Substitutions in a minibinder against a teneurin TTR-like domain protein

The target is a teneurin TTR-like domain-containing protein from Strongyloidea, possibly just one domain of it: MVSVIRGRVVWNGGASSESTSTVALPGVRVSDAANPLYGFTLTRLDGEFDLLVNGGRTVNLQFLRSPFQRIKRSVYVPPNEIVIVDPIRMARDELVLN

The starting design is an 84-residue helical minibinder: SSSPSSKIIKAVAKIAKKMADDADEEEIDRFAIQLIRIMIDQGFDTESFLQQFANLIKEDSDSKKVLETFAEKLRPYYDELKSQ

Predicted structure:
Amino acid sequence: MVSVIRGRVVWNGGASSESTSTVALPGVRVSDAANPLYGFTLTRLDGEFDLLVNGGRTVNLQFLRSPFQRIKRSVYVPPNEIVIVDPIRMARDELVLN
Amino acid sequence: SSSPSSKIIKAVAKIAKKMADDADEEEIDRFAIQLIRIMIDQGFDTESFLQQFANLIKEDSDSKKVLETFAEKLRPYYDELKSQ
Repeated sequence: MVSVIRGRVVWNGGASSESTSTVALPGVRVSDAANPLYGFTLTRLDGEFDLLVNGGRTVNLQFLRSPFQRIKRSVYVPPNEIVIVDPIRMARDELVLN
Repeated sequence: SSSPSSKIIKAVAKIAKKMADDADEEEIDRFAIQLIRIMIDQGFDTESFLQQFANLIKEDSDSKKVLETFAEKLRPYYDELKSQ
């Protein structure tokens, strides 16, 4: 069964931690960690992605873009469905001068 | 024996069109290969899929060229990957 996972990846755009800014994050690799041979997709300029998956199972999504911290999300995906996930907020390590 | 649902075929068409409108040929190639790998793993009938996709193309003249180009990529990828 072919299914689609659709979503959007965002970040704070470099704003302070007190900011509520939400900025699209393009160029994020999105993949099914259990099926590396299926490849990955990249988030578009608006941060949106569409990932083809084999449905009828829980998919372990992986979101990768240096220097952001890796994100993992488990999503149950019915067969023959388009599943829309909540926006993925990526964060990067802050420089610590200690 | 089986094929992806009509909902998924329409979604594939919309995604391929979006990638083409953004002139993202590497993503279109990656998307086509990903679809074929999943279809082979699930034993899907590529001929049935291509027929349903062609019917969709007839209904959407604005996207016809893009969707025909995408459909033309699917058959040789299927033949290549299935022969392995």

The site is mostly strands and loops. The binder's first helix runs past target V2, V4, D50, E81 and I82, reaching R44. Its second helix covers target L52, with Y38, F40 and N54 alongside. All structures and changes in binding here come from computation, without confirmation by measurement. Each mutant is compared with the reference, the best design so far. Substitutions always refer to the binder.

S5H changes a loop serine that rests against target N80. With it, the predicted association deteriorates sharply. The histidine touches target M1 instead, while binder P4 leaves target V2. The larger ring may displace the binder's N-terminal segment.

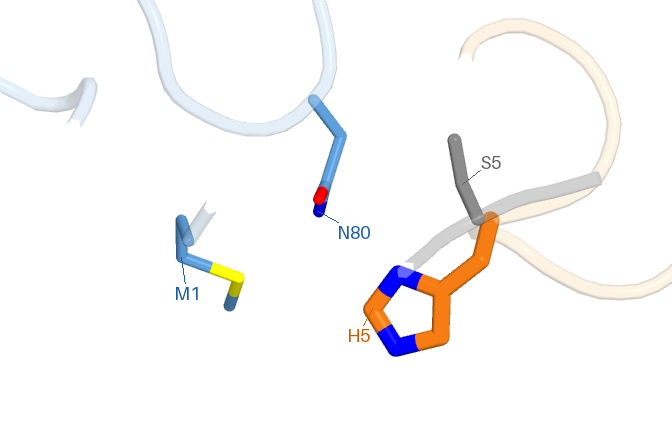
S5H beside target M1 and N80, with the old side chain gray, the new one orange and target residues blue. In every panel, a dashed line is a polar contact in that particular model; the text follows the consensus of the predictions, so the two can differ.

I15M and K18M alter the first helix, where I15 contacts target V4 and D50 and K18 lies along target R44. This sequence is predicted to bind far more loosely. No reliable complex emerges, so either the lost branching at 15 or the lost charge at 18 could be responsible.

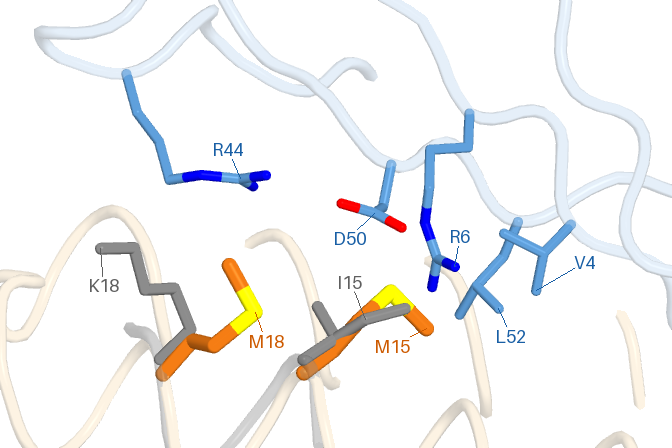
I15M and K18M with target V4, R6, R44, D50 and L52.

D41Q replaces an aspartate that touches and hydrogen-bonds to target Y38. The computed effect on binding is strongly detrimental. Glutamine keeps both interactions, so the local contacts do not explain it, although binder Q34 loses its bond to the target L52 backbone.

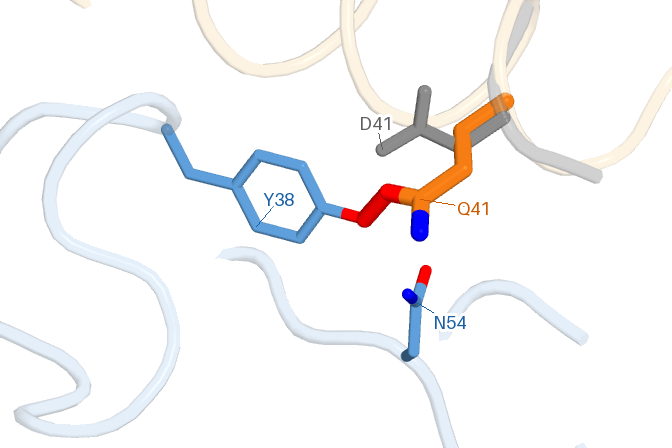
D41Q with target Y38 and N54.

L35M and F44Y change a leucine lying on target L52 and a loop phenylalanine against target M1 and V2. With this pair, the modelled association deteriorates. Methionine additionally reaches V2 and tyrosine bonds to the M1 and V2 backbone, but binder Q34 no longer leans on target Y38. The gains may come at the expense of fit elsewhere.

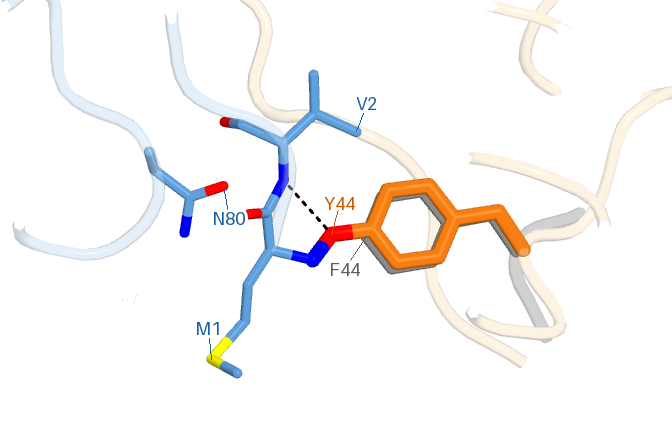
F44Y with target M1, V2 and N80.

F31L and I33R involve a ring on target L52 and an isoleucine with no persistent target contact. The mutant is predicted to bind more tightly and becomes the reference. Leucine still meets L52, now joined by binder V12, while arginine stays off the interface. Repacking around L52 or a more polar binder surface could help, but the two cannot be separated.

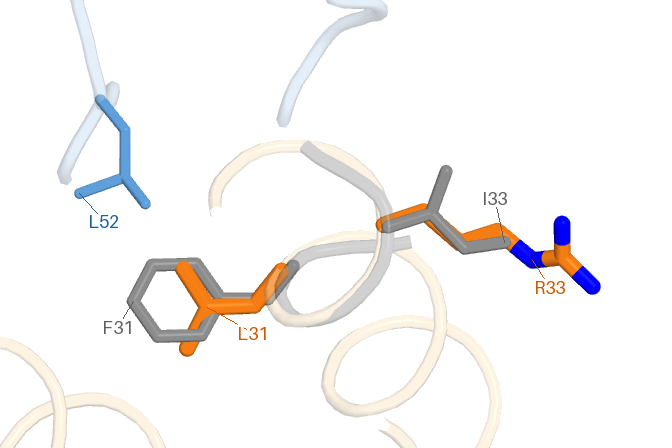
F31L and I33R with target L52.

K18Y and R30Q come next. In this reference, K18 forms a salt bridge with target E48 while lying close to the like-charged R44, and R30 rests on target F40. Their predicted effect is severely detrimental, and the binder finds no dependable placement. Tyrosine cannot supply the salt bridge, which may matter, as may the shorter side chain at 30.

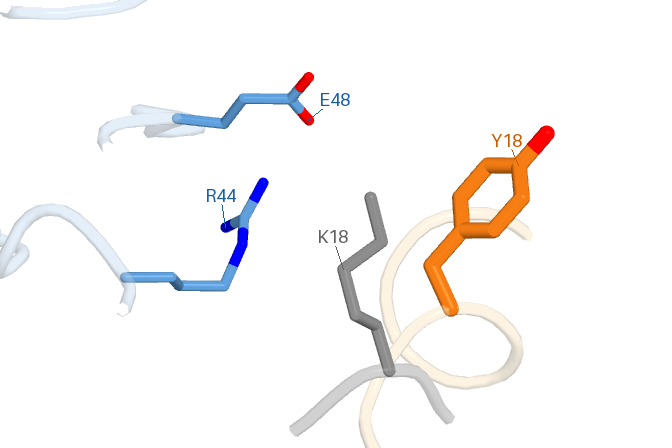
K18Y with target R44 and E48, the mutant superimposed on the reference pose.

K18R and Q34D alter that same lysine and a glutamine that touches target Y38 and L52 and bonds to their backbones. With these, the computed association falls off steeply, leaving the docking uncertain. Arginine preserves the charge, though it may crowd target R44. Aspartate is shorter than glutamine and has no amide to donate a hydrogen bond.

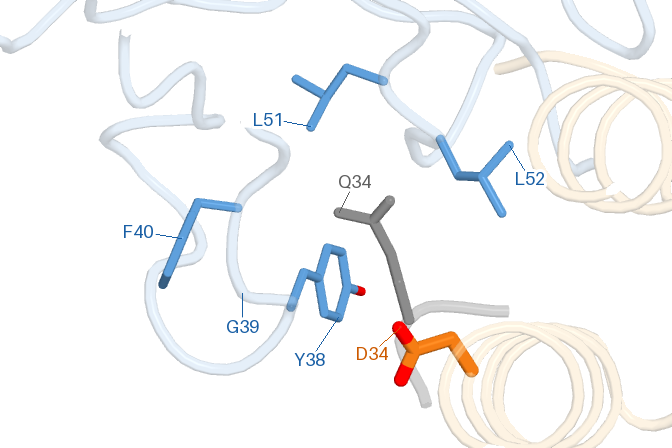
Q34D with target Y38, G39, F40, L51 and L52, the mutant overlaid on the reference pose.

K7N and K18F replace lysines paired with target E81 and E48, respectively; K7 also touches target I82. The sequence is expected to bind much more loosely. Asparagine contacts target N80 instead, and phenylalanine only grazes target R44 and E48. Losing both salt bridges plausibly loosens the first helix.

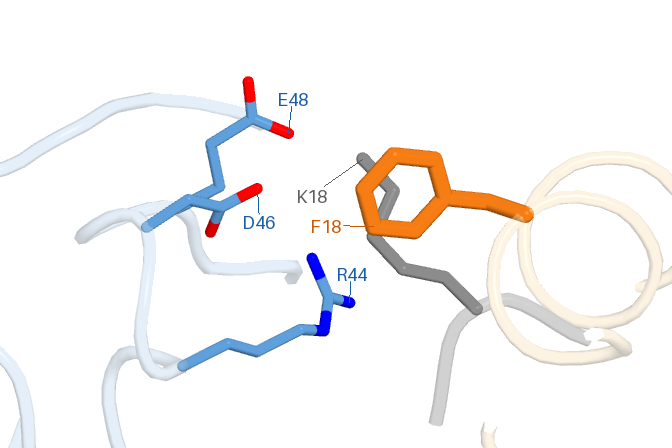
K18F with target R44, D46 and E48, the reference binder placed onto the mutant pose.

L31W and Q34N change the leucine on target L52 and the glutamine bridging target Y38 and L52. The modelled effect is strongly detrimental. Tryptophan keeps L52 and bonds to the target D50 backbone, while asparagine bonds to the target Y38 and F40 backbones but gives up L52. Binder V12 also leaves L52, suggesting that the bulky ring, the shorter amide or both disturb packing there.

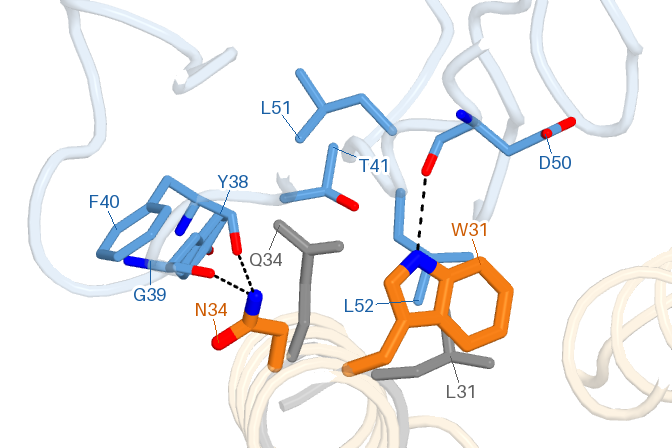
Q34N and L31W with target Y38, G39, F40, T41, D50, L51 and L52.

S5Q and I38W alter the serine by target N80 and an isoleucine nestled among target Y38, L52, V53 and N54. With them, the predicted association weakens greatly, and no trustworthy arrangement is found. Tryptophan is probably too large for that niche, though enlarging position 5 was also costly on its own.

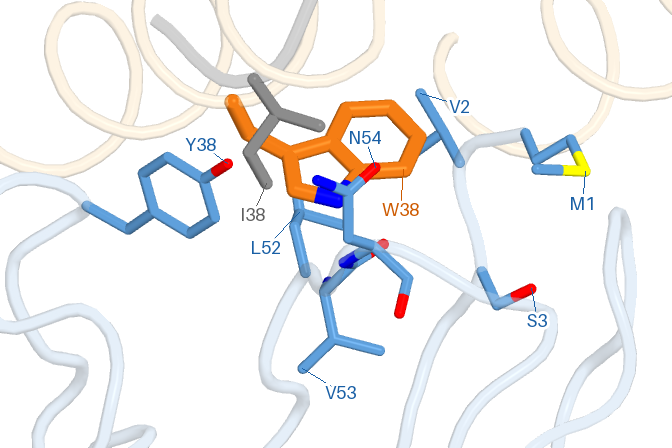
I38W with target M1, V2, S3, Y38, L52, V53 and N54, the mutant superimposed on the reference pose.

K7E and I38E change the partner of target E81 and that same nestled isoleucine. This sequence is predicted to bind far more loosely, without a well-defined complex. One glutamate would face a like charge and the other would bury a carboxylate in largely nonpolar surroundings; either could suffice.

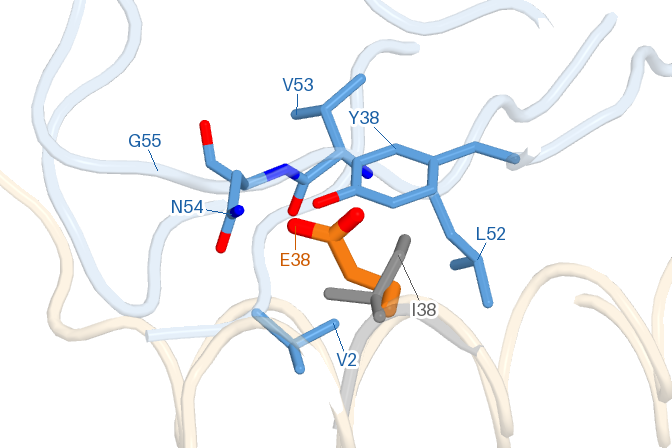
I38E with target V2, Y38, L52, V53, N54 and G55, the mutant overlaid on the reference pose.

L35R and I38E replace two aliphatic residues that both contact target L52. The computed effect is severely detrimental, and the binding mode is unresolved. Although the new charges could pair along the helix, they would presumably be expensive to strip of water against this hydrophobic patch.

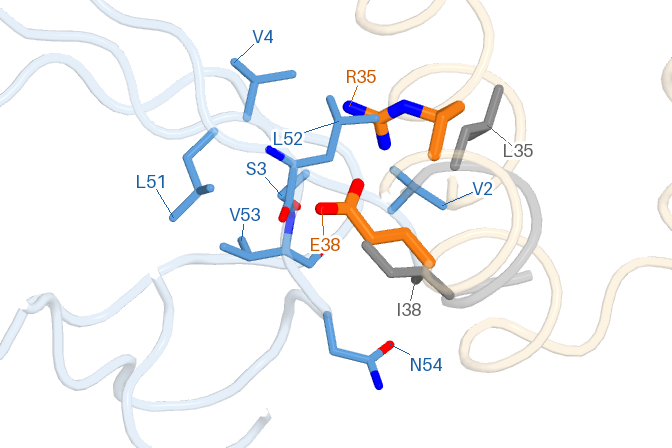
I38E and L35R with target V2, S3, V4, L51, L52, V53 and N54, the mutant placed onto the reference pose.

Q34P and R37N change the backbone-bonding glutamine and an arginine lying against target Y38. With these, the modelled association deteriorates drastically, and no convincing pose results. Proline removes the side-chain amide and probably distorts the helix, while asparagine offers less surface to the tyrosine ring.

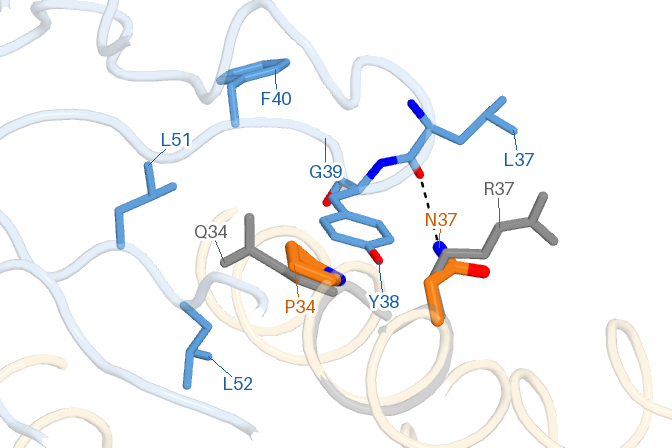
Q34P and R37N with target L37, Y38, G39, F40, L51 and L52.

L35V alone modifies the leucine on target L52. The mutant is predicted to bind more loosely. Valine still touches L52, but binder L31 no longer does. A shorter, beta-branched side chain, less comfortable in a helix, may upset the packing of its neighbor.

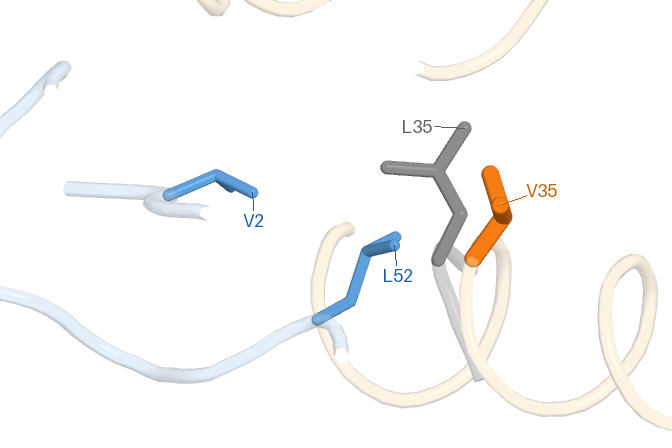
L35V with target V2 and L52.

F44A changes the loop phenylalanine, which in this reference only brushes target M1 and V2. Its computed effect is favorable, and the mutant becomes the reference. Alanine makes no lasting contact, but binder I38 now reaches target V2, and binder Q34 trades its backbone bond with target L52 for one with F40. Removing the ring may let the second helix settle better.

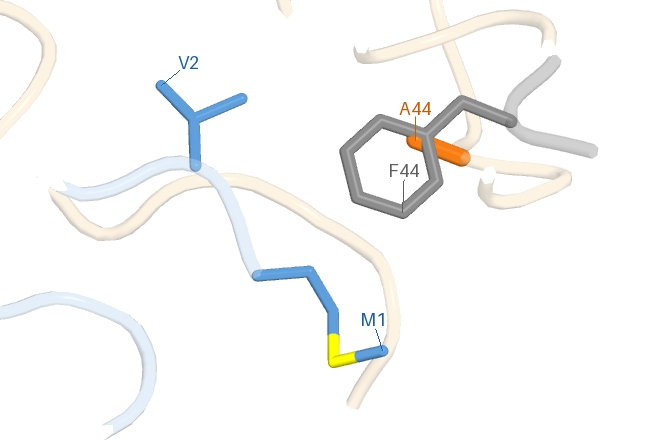
F44A with target M1 and V2.

S3K and L31F alter a serine that scarcely meets target M1 and the leucine on target L52, restoring the original phenylalanine. With both, the predicted association improves, and they are carried forward. Lysine has no stable target contact, and phenylalanine keeps L52. Binder I15 regains target V4 and binder Q34 rests on target Y38, though binder E27 loses its hydrogen bonds to target T41 and L42. The ring may fill this interface better, but the lysine could contribute too.

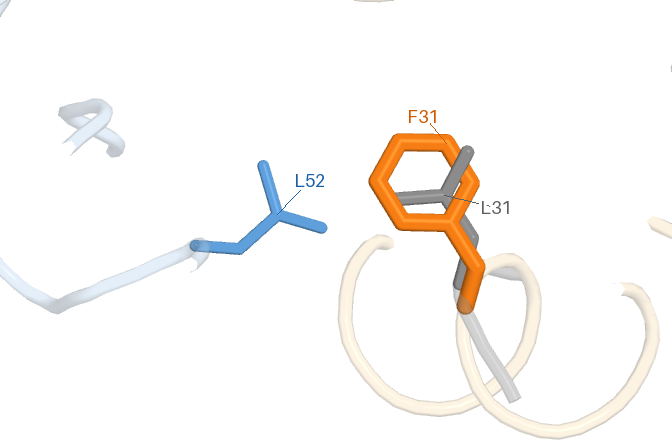
L31F with target L52.

R30T replaces the arginine lying on target F40. The sequence is expected to bind more loosely. Threonine hardly reaches F40, suggesting that the aromatic ring needs a long side chain to cover it.

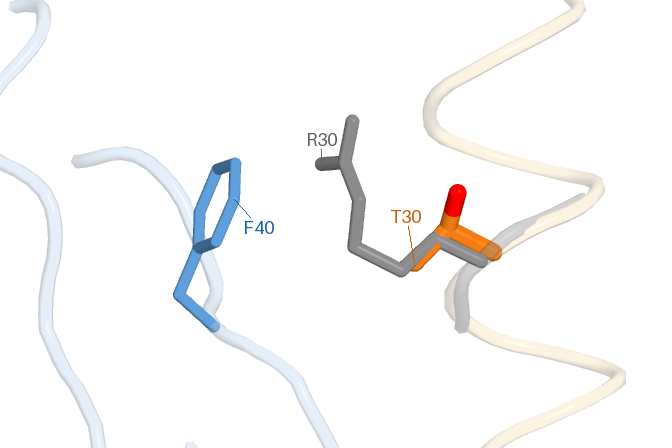
R30T with target F40.

R37K and M39F change residues touching target Y38 and V2, respectively. The modelled effect is detrimental. Both contacts survive and lysine adds target L37, but binder I8 leaves target E81 and binder I15 leaves target V4. The stiffer ring at 39 might nudge the first helix away, though neither substitution is tested alone.

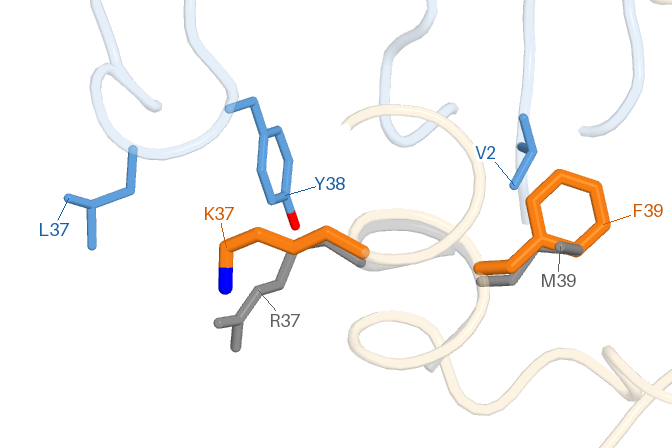
R37K and M39F with target V2, L37 and Y38.

D22E and L81F involve a loop aspartate against target L45 and a fourth-helix leucine away from the interface. With these, the predicted association holds about level, and the reference is kept. Glutamate reaches target R44 and bonds to the L45 backbone, while phenylalanine remains off the target. Extra contacts at this rim apparently bring little net gain.

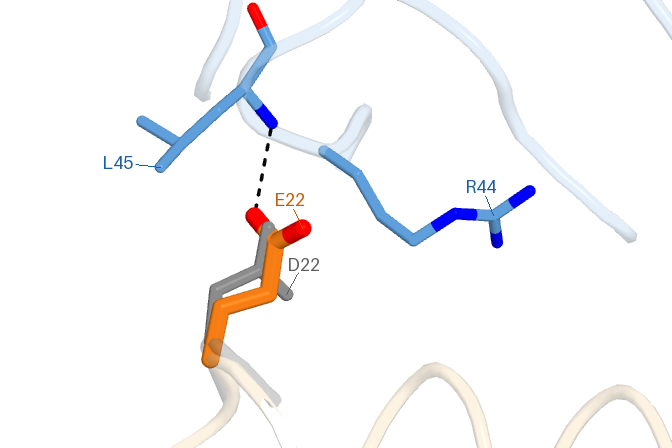
D22E with target R44 and L45.

The best design overall carries S3K, I33R and F44A, with F31 back as it began: SSKPSSKIIKAVAKIAKKMADDADEEEIDRFARQLIRIMIDQGADTESFLQQFANLIKEDSDSKKVLETFAEKLRPYYDELKSQ

Its interface is modelled with confidence, and it is predicted to bind far better than the start, although none of the three new side chains steadily touches the target.

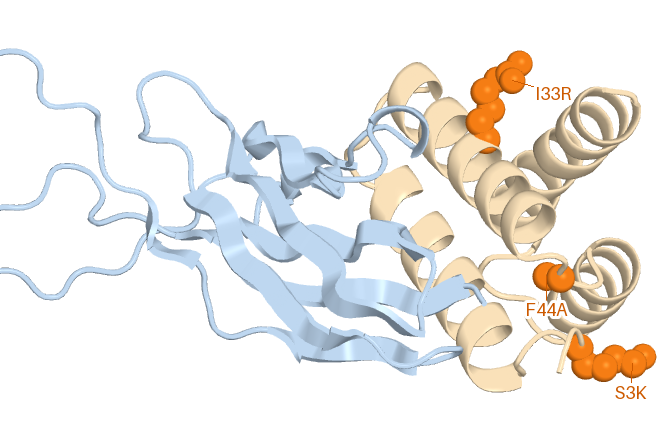
The final complex, with the target pale blue, the binder pale orange and side chains differing from the start as orange spheres.

The predictions favor a close-fitting hydrophobic face over target L52 and V2: phenylalanine or leucine at binder position 31, leucine at 35, isoleucine at 38 and methionine at 39. Around it, they favor binder Q34 bonding to the target backbone, R37 and D41 against target Y38, and the long R30 over target F40. On the first helix, they favor I15 on target V4 and lysines at 7 and 18 opposite target E81 and E48. Binder positions 5 and 44 do best small.

They disfavor charges at binder 35 and 38, tryptophan at 31 or 38, shorter residues or proline at 34, and replacing the salt-bridging lysines, though much of that evidence comes from paired substitutions. Added contacts alone are a poor guide to predicted binding on this target, and preserving the fit of both helices seems to matter more.